A nanobody against a Campylobacter nucleotidyl transferase domain

The surface covered by this nanobody belongs to a polymerase nucleotidyl transferase domain-containing protein from Campylobacter. It combines leucine, valine and phenylalanine side chains from helices and strands with neighbouring loops and scattered charges.

Target sequence: MLGVTKLGLFGSYAKGKEDAFSDIDIVIETDAKKMVKSLGNPFLVVTFLDDFRKSVSDKFGVLVDICDTTSMSAQIKEELVKGAIYV

Starting nanobody (VHH): QVKLQQSGGGLVQPGGSLRLSCAASESSFFILSMGWYRQAPGNQRELVATIISGGKIKYADSVKGRFTISRDNAKNTVYLQMNNLEPGDTAVYYCNLDVISAYLPLEEYWGQGTQVTVSS

In silico complex, binder last:
């Protein structure tokens, strides 16, 4: 288990519009200790998420953003990733 | 596991129209892109049209203006409306999905294919 505890889409997907800053906006919540254990160290967690972002961006030729909201209050989440749809 | 069910296709005369559908079963993932590819005998599979999360659409030059991709997010279904069909459009058409889950990275799924034949 990688340690991603929530996965959602927001921005363009939630609005159904092309006018967001990124074409694909991904929100995650993580268990940081679990991710570090799975991937080896904190730098490898950062590298993994950035590599994933780039791979999606390269495949579709679009801007991709990943927003980790784990440490954010509910108020800040609502403001930053308003309308997110989670699985 | 995602299951894709394609429908539509068949035989039409030049100038005719067909509509293809592809419905995805699902629950634990997001569909980031849906699209259509085609393969004629002796050729490599080629892109026809894609629609990504957020609505951005891309068409192959050869179908631009004649084909329209659309989706119904509530039904996890992608459509391809094909107008003014030409013999060169004869091929097996495949729907294609790219999905994500909490396991990252992308997973790719293909439909079973449906034959489109344009012949007088």
């Amino acid at each position: 288990m990688l340690g991603v505890t929530k996965l959602g889409l927001f921005g363009s997907y939630a609005k159904g519009k092309e006018d967001a800053f990124s074409d694909i906006d991904i929100v995650i919540e993580t268990d940081a200790k679990k991710m570090v254990k799975s991937l080896g160290n904190p730098f490898l967690v950062v590298t993994f998420l950035d590599d994933f972002r780039k791979s999606v961006s390269d495949k579709f030729g679009v801007l991709v953003d990943i927003c980790d909201t784990t440490s954010m209050s509910a108020q800040i989440k609502e403001e930053l990733v308003k309308g997110a749809i989670y699985v | 596991q995602v299951k894709l069910q394609q429908s539509g296709g068949g035989l039409v005369q030049p100038g005719g129209s067909l509509r293809l559908s592809c419905a995805a079963s699902e629950s634990s993932f997001f569909i980031l892109s849906m699209g259509w590819y085609r393969q004629a005998p002796g050729n490599q599979r080629e892109l026809v049209a894609t629609i990504i999360s957020g609505g951005k659409i891309k068409y192959a030059d050869s179908v631009k203006g004649r084909f329209t991709i659309s989706r119904d997010n509530a039904k996890n279904t992608v459509y391809l409306q094909m107008n003014n069909l030409e013999p060169g459009d004869t091929a097996v058409y495949y729907c294609n999905l790219d999905v994500i889950s909490a396991y990252l990275p992308l997973e790719e799924y293909w439909g079973q294919g449906t034959q489109v034949t344009v012949s007088s």

Residues are numbered sequentially along each chain, without an antibody numbering scheme. All structures and binding changes here come from computation, and none has been measured in the lab. Each variant is made from the parent, the best design so far, and compared with it.

At the outset, the binder's CDR1 lies against the target strand around L7 and L9. CDR2 reaches target D23 and F60, while CDR3 extends from the target's N-terminus to the helical residues F48, F52, V56 and K59.

1. The predicted outcome for I52S, with the parent as the point of comparison, is a large loss. In the parent, this CDR2 isoleucine rests against target F60. Serine is small and polar, so it probably leaves the ring poorly covered, although the variant has no reliable pose to confirm this. I52 stays.

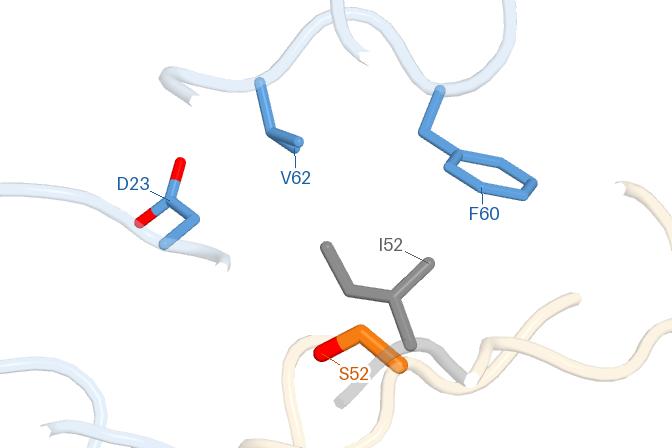
I52S laid onto the parent's pose near target D23, F60 and V62, with the old side chain gray, the new one orange and target residues blue. Only one of the repeated predictions is pictured each time, with dashes for its possible hydrogen bonds; the text counts only contacts that most of the models share.

2. Swapped into the parent together, F29L, D98N and I100P severely impair predicted binding. Binder F29 only grazes target V87, but in CDR3, D98 forms a salt bridge with target K59 and I100 lies against target L7 and F52. Asparagine removes the charge, and proline constrains the backbone. The variant cannot be placed with confidence, and the mutations cannot be judged separately. All are discarded.

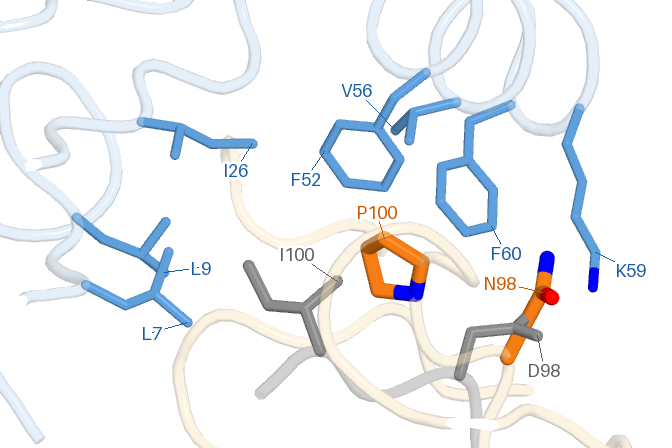
I100P and D98N laid onto the parent's pose, near target L7, F52, K59 and F60.

3. Predicted binding under K56R is preserved. The CDR2 lysine forms a salt bridge with target D23, whereas arginine hydrogen-bonds to the backbone of target F60 and G61. One polar interaction appears to replace another of similar worth, and the parent is unchanged.

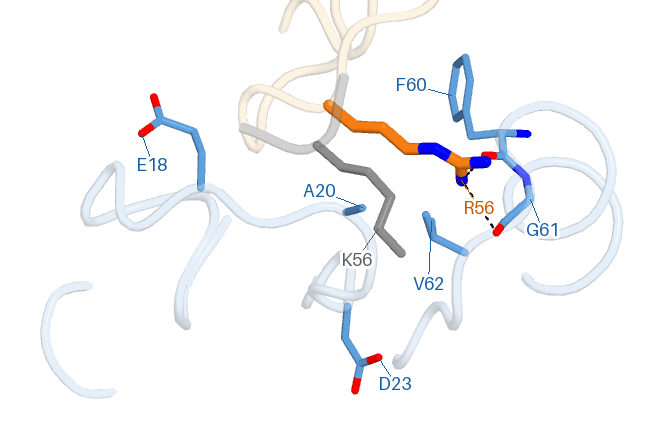
K56R with target D23, F60 and G61.

4. The computed outcome for E108W is a loss. This CDR3 glutamate pairs with target K59, while tryptophan finds no lasting contact, and binder D98 also loses its packing against that lysine. A large neutral ring seems a poor substitute for an acid near a positive charge. E108 is retained.

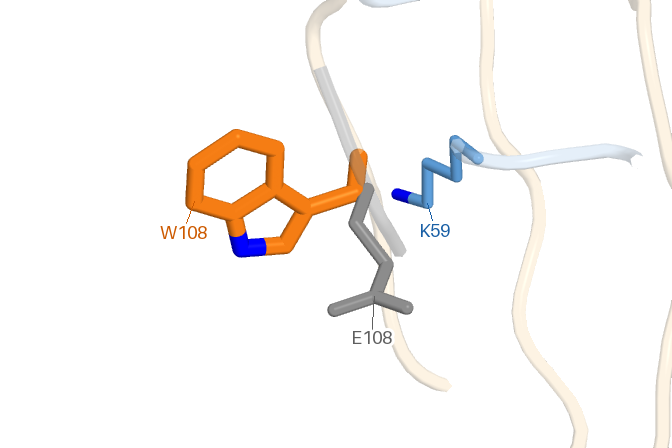
E108W beside target K59.

5. Introduced into the parent, F30L boosts predicted binding. The CDR1 phenylalanine covers target L7, G8, L9 and I85 through V87; leucine keeps these contacts except I85 and Y86. Meanwhile, binder L32 moves from target L9 to I26 and V56, and binder S53 gains contact with L9. The smaller hydrophobic side chain may let its neighbours settle more favourably. This variant becomes the parent.

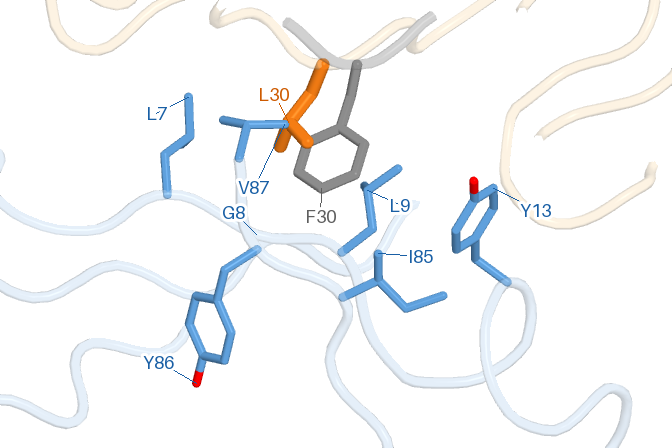
F30L with target L7, G8, L9 and I85 through V87.

6. Modelled binding under L104T is greatly impaired. The CDR3 leucine nestles among target L2, V4, F48 and F52, but threonine merely brushes M1. Binder A102 trades its packing against target V4 for a backbone hydrogen bond with M1, and binder Y103 and S53 lose packing too. Threonine is probably too short and polar for this hydrophobic cluster, so L104 stays.

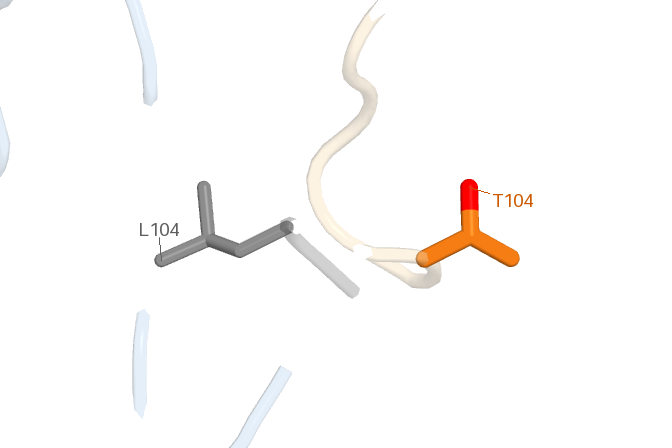
L104T, with the parent laid onto the variant's pose and no target residue close enough to draw.

7. For S28D, the predicted outcome is a wash. Serine and aspartate at this CDR1 position both make only glancing contact with target V87. The added charge has no evident partner, and the mutation is not kept.

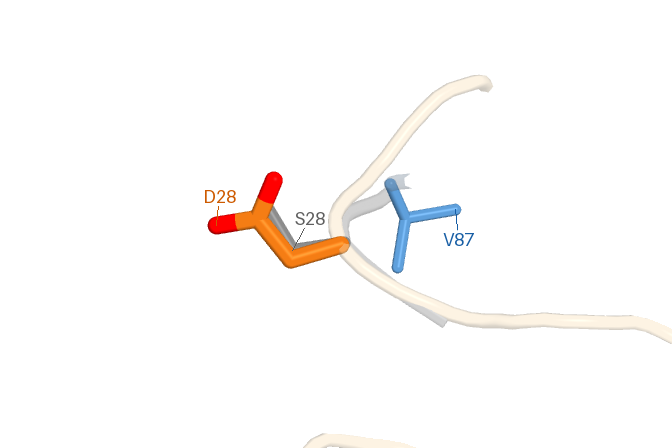
S28D near target V87.

8. Combined in the parent, S28T, I52P and D98E sharply weaken predicted binding. Binder T28 remains peripheral. I52 in this parent contacts target D23, F60 and V62, of which proline keeps only F60. Binder E98 holds the salt bridge with target K59 but loses packing against K59 and F60. Proline is a plausible culprit, given the result with I52S, but this variant does not isolate it. None of these mutations is carried forward.

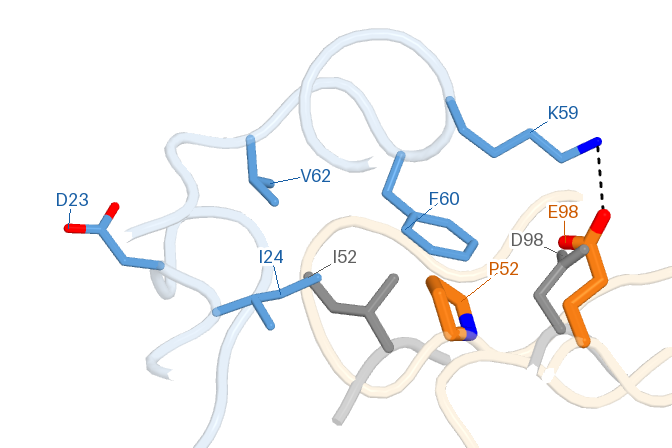
I52P and D98E with target D23, K59, F60 and V62.

9. Predicted binding under S53I is improved. The CDR2 serine already touches target L9 and Y13, and isoleucine extends the contact to I24. A larger nonpolar side chain probably fills this hydrophobic patch better. The gain comes despite some reshuffling: binder L32 leaves target I26 and V56 for F60, and binder N73 loses its packing against Y13. The new parent carries F30L and S53I.

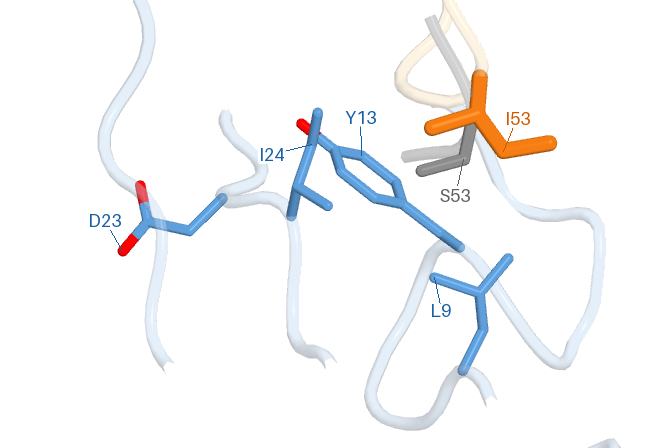
S53I with target L9, Y13 and I24.

10. The computed outcome for G55Y is essentially no change. The CDR2 glycine lightly touches target E18, and tyrosine only skims K17, E18 and D19. This charged loop apparently offers the ring little to settle against. G55 remains.

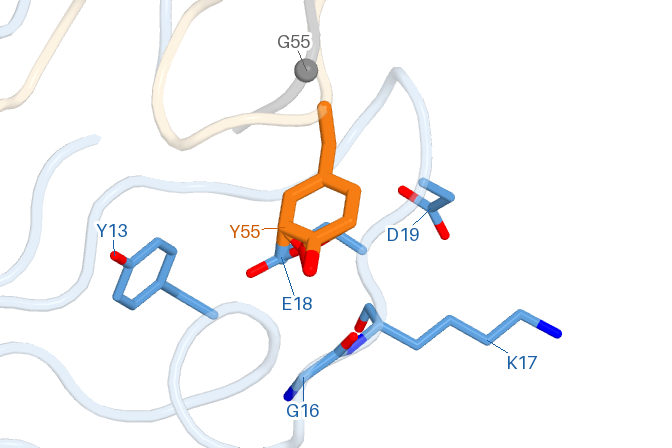
G55Y beside target K17, E18 and D19.

11. Swapped into the parent, I100R drastically impairs predicted binding. The CDR3 isoleucine sits against target L7 and F52, nonpolar side chains that cannot compensate a charge. The arginine variant has no dependable pose, so the explanation is an inference: this site seems to want a hydrocarbon side chain of suitable shape. That would also fit the earlier loss involving I100P. I100 stays.

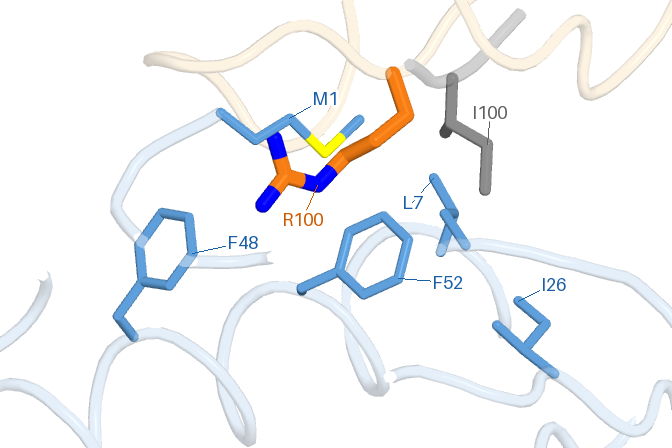
I100R with target L7, I26, F48 and F52.

12. Modelled binding under D98E alone is preserved. Like aspartate, glutamate forms a salt bridge with target K59 and lies against F60, although the packing against K59 is lost. Either acid seems to serve, which suggests that D98E by itself does not account for the loss in variant 8. The parent keeps D98.

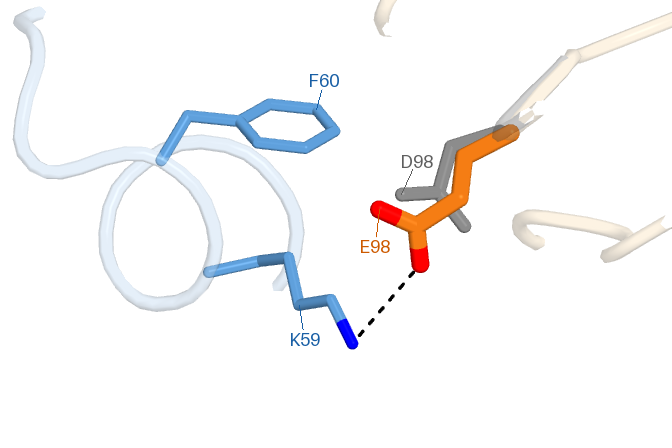
D98E with target K59 and F60.

13. The predicted outcome for L32I is a wash. Both isomers contact target F60 from CDR1, and binder Y103 picks up packing against target M1 without evident benefit. The position appears indifferent to this change in branching, and L32 is retained.

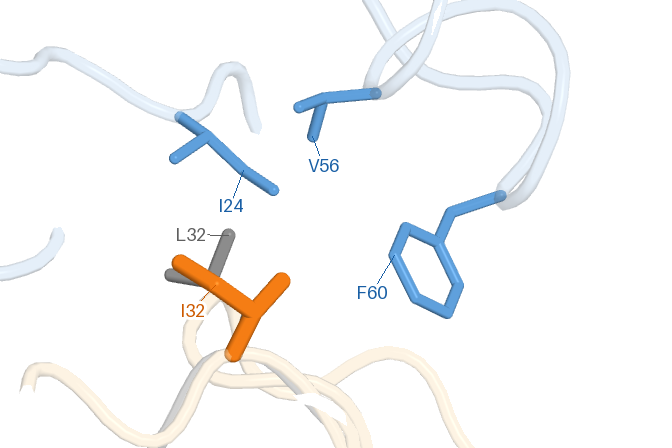
L32I with target I24, V56 and F60.

14. Introduced together, G54N, K56R and Y103N strengthen predicted binding. In the parent, binder G54 only grazes target Y13, and K56 now only grazes F60 and G61. N54 hydrogen-bonds to the backbone of target A20 and S22, R56 to that of A20, F60 and G61, and both lie against A20. In CDR3, N103 is as loosely engaged as the tyrosine was. The binder's framework also joins in, with R71 forming a salt bridge to target E18 and N73 a hydrogen bond to Y13. This polar network plausibly explains the gain, but no single mutation can take the credit; K56R alone was neutral in an earlier parent. All three enter the new parent.

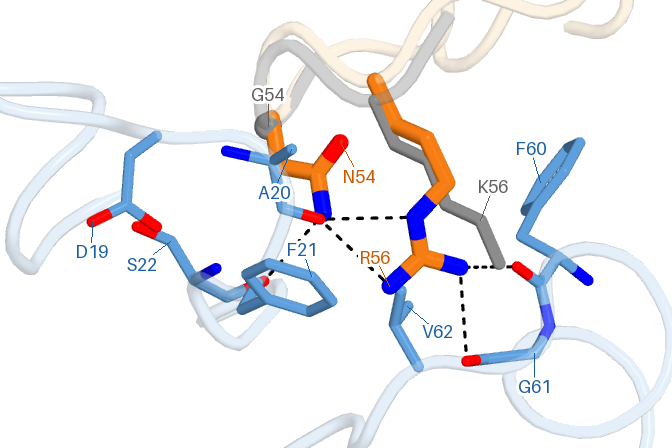
G54N and K56R with target A20, S22, F60 and G61.

15. Predicted binding under I52F is heavily impaired. The binder's new phenylalanine still contacts target F60, but binder N54 loses its hydrogen bond to target S22, and N73 its bond to Y13. The ring may displace its neighbours. Read alongside serine and proline, this suggests that position 52 needs the shape of isoleucine as well as its hydrophobicity. I52 stays.

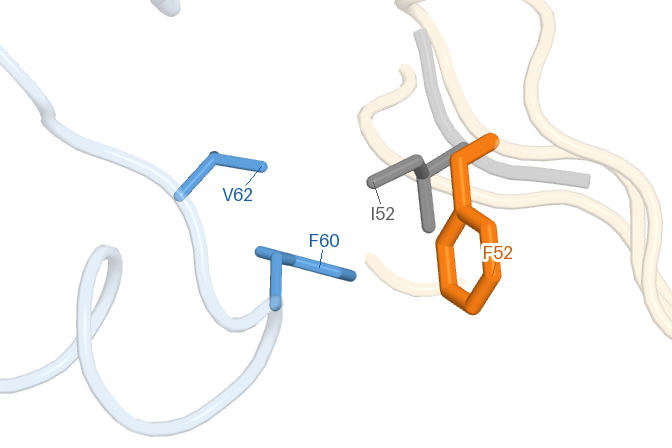
I52F with target F60 and V62.

16. The computed outcome for F29Y is little change. Either ring at this CDR1 position makes only marginal contact with target V87, and the added hydroxyl finds no partner on the target. The parent stands.

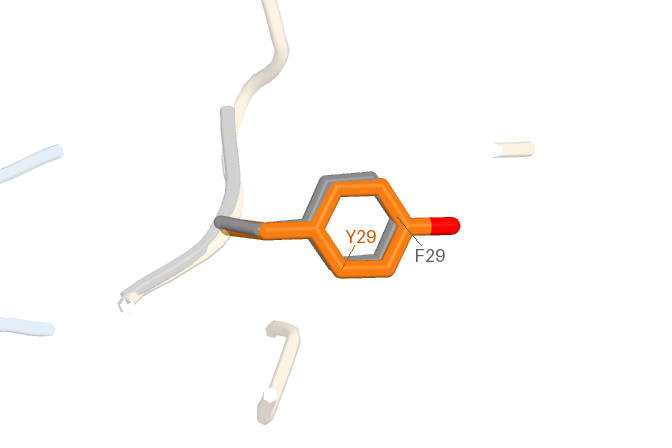
F29Y, with no target residue close enough to draw.

The best design carries F30L, S53I, G54N, K56R and Y103N. It is predicted to bind far better than the starting nanobody, and its interface is modelled with confidence.

Final sequence: QVKLQQSGGGLVQPGGSLRLSCAASESSFLILSMGWYRQAPGNQRELVATIIINGRIKYADSVKGRFTISRDNAKNTVYLQMNNLEPGDTAVYYCNLDVISANLPLEEYWGQGTQVTVSS

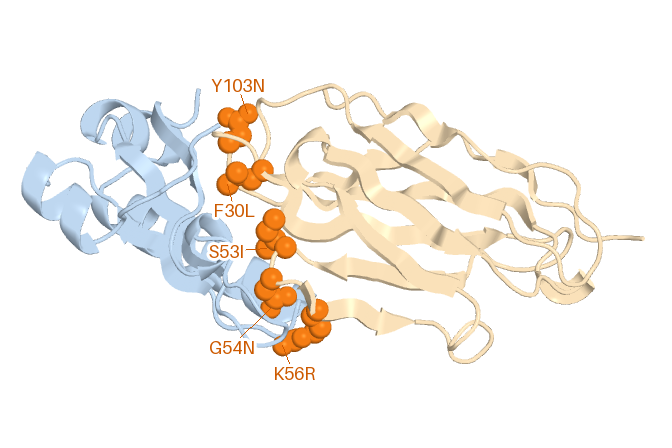
The final complex, with the target pale blue, the binder pale orange and side chains that differ from the start as orange spheres.

For this target, the predictions favour well-fitted aliphatic side chains at the heart of the interface. Binder L30 covers the target's L7 to L9 strand, I53 meets L9, Y13 and I24, and I52 rests against F60 alongside binder L32 and L106. In the binder's CDR3, I100 covers target L7 and F52, and L104 sits among L2, V4, F48 and F52.

Around this core, the predictions favour polar side chains with specific partners. An acid at binder position 98, either aspartate or glutamate, pairs with target K59. Binder E108 is also better kept than replaced with tryptophan, although its salt bridge is not a steady feature of the final model. Binder N54 and R56, supported as part of a combined change, hydrogen-bond to the target backbone around A20, S22, F60 and G61, while framework R71 and N73 engage target E18 and Y13.

The predictions argue against shrinking or enlarging binder I52, putting arginine at 100 or shortening L104 to threonine. Proline at 52 or 100 is suspect, though seen only in combinations. The single mutations tried at peripheral binder positions 28, 29 and 55 are tolerated but bring no predicted gain.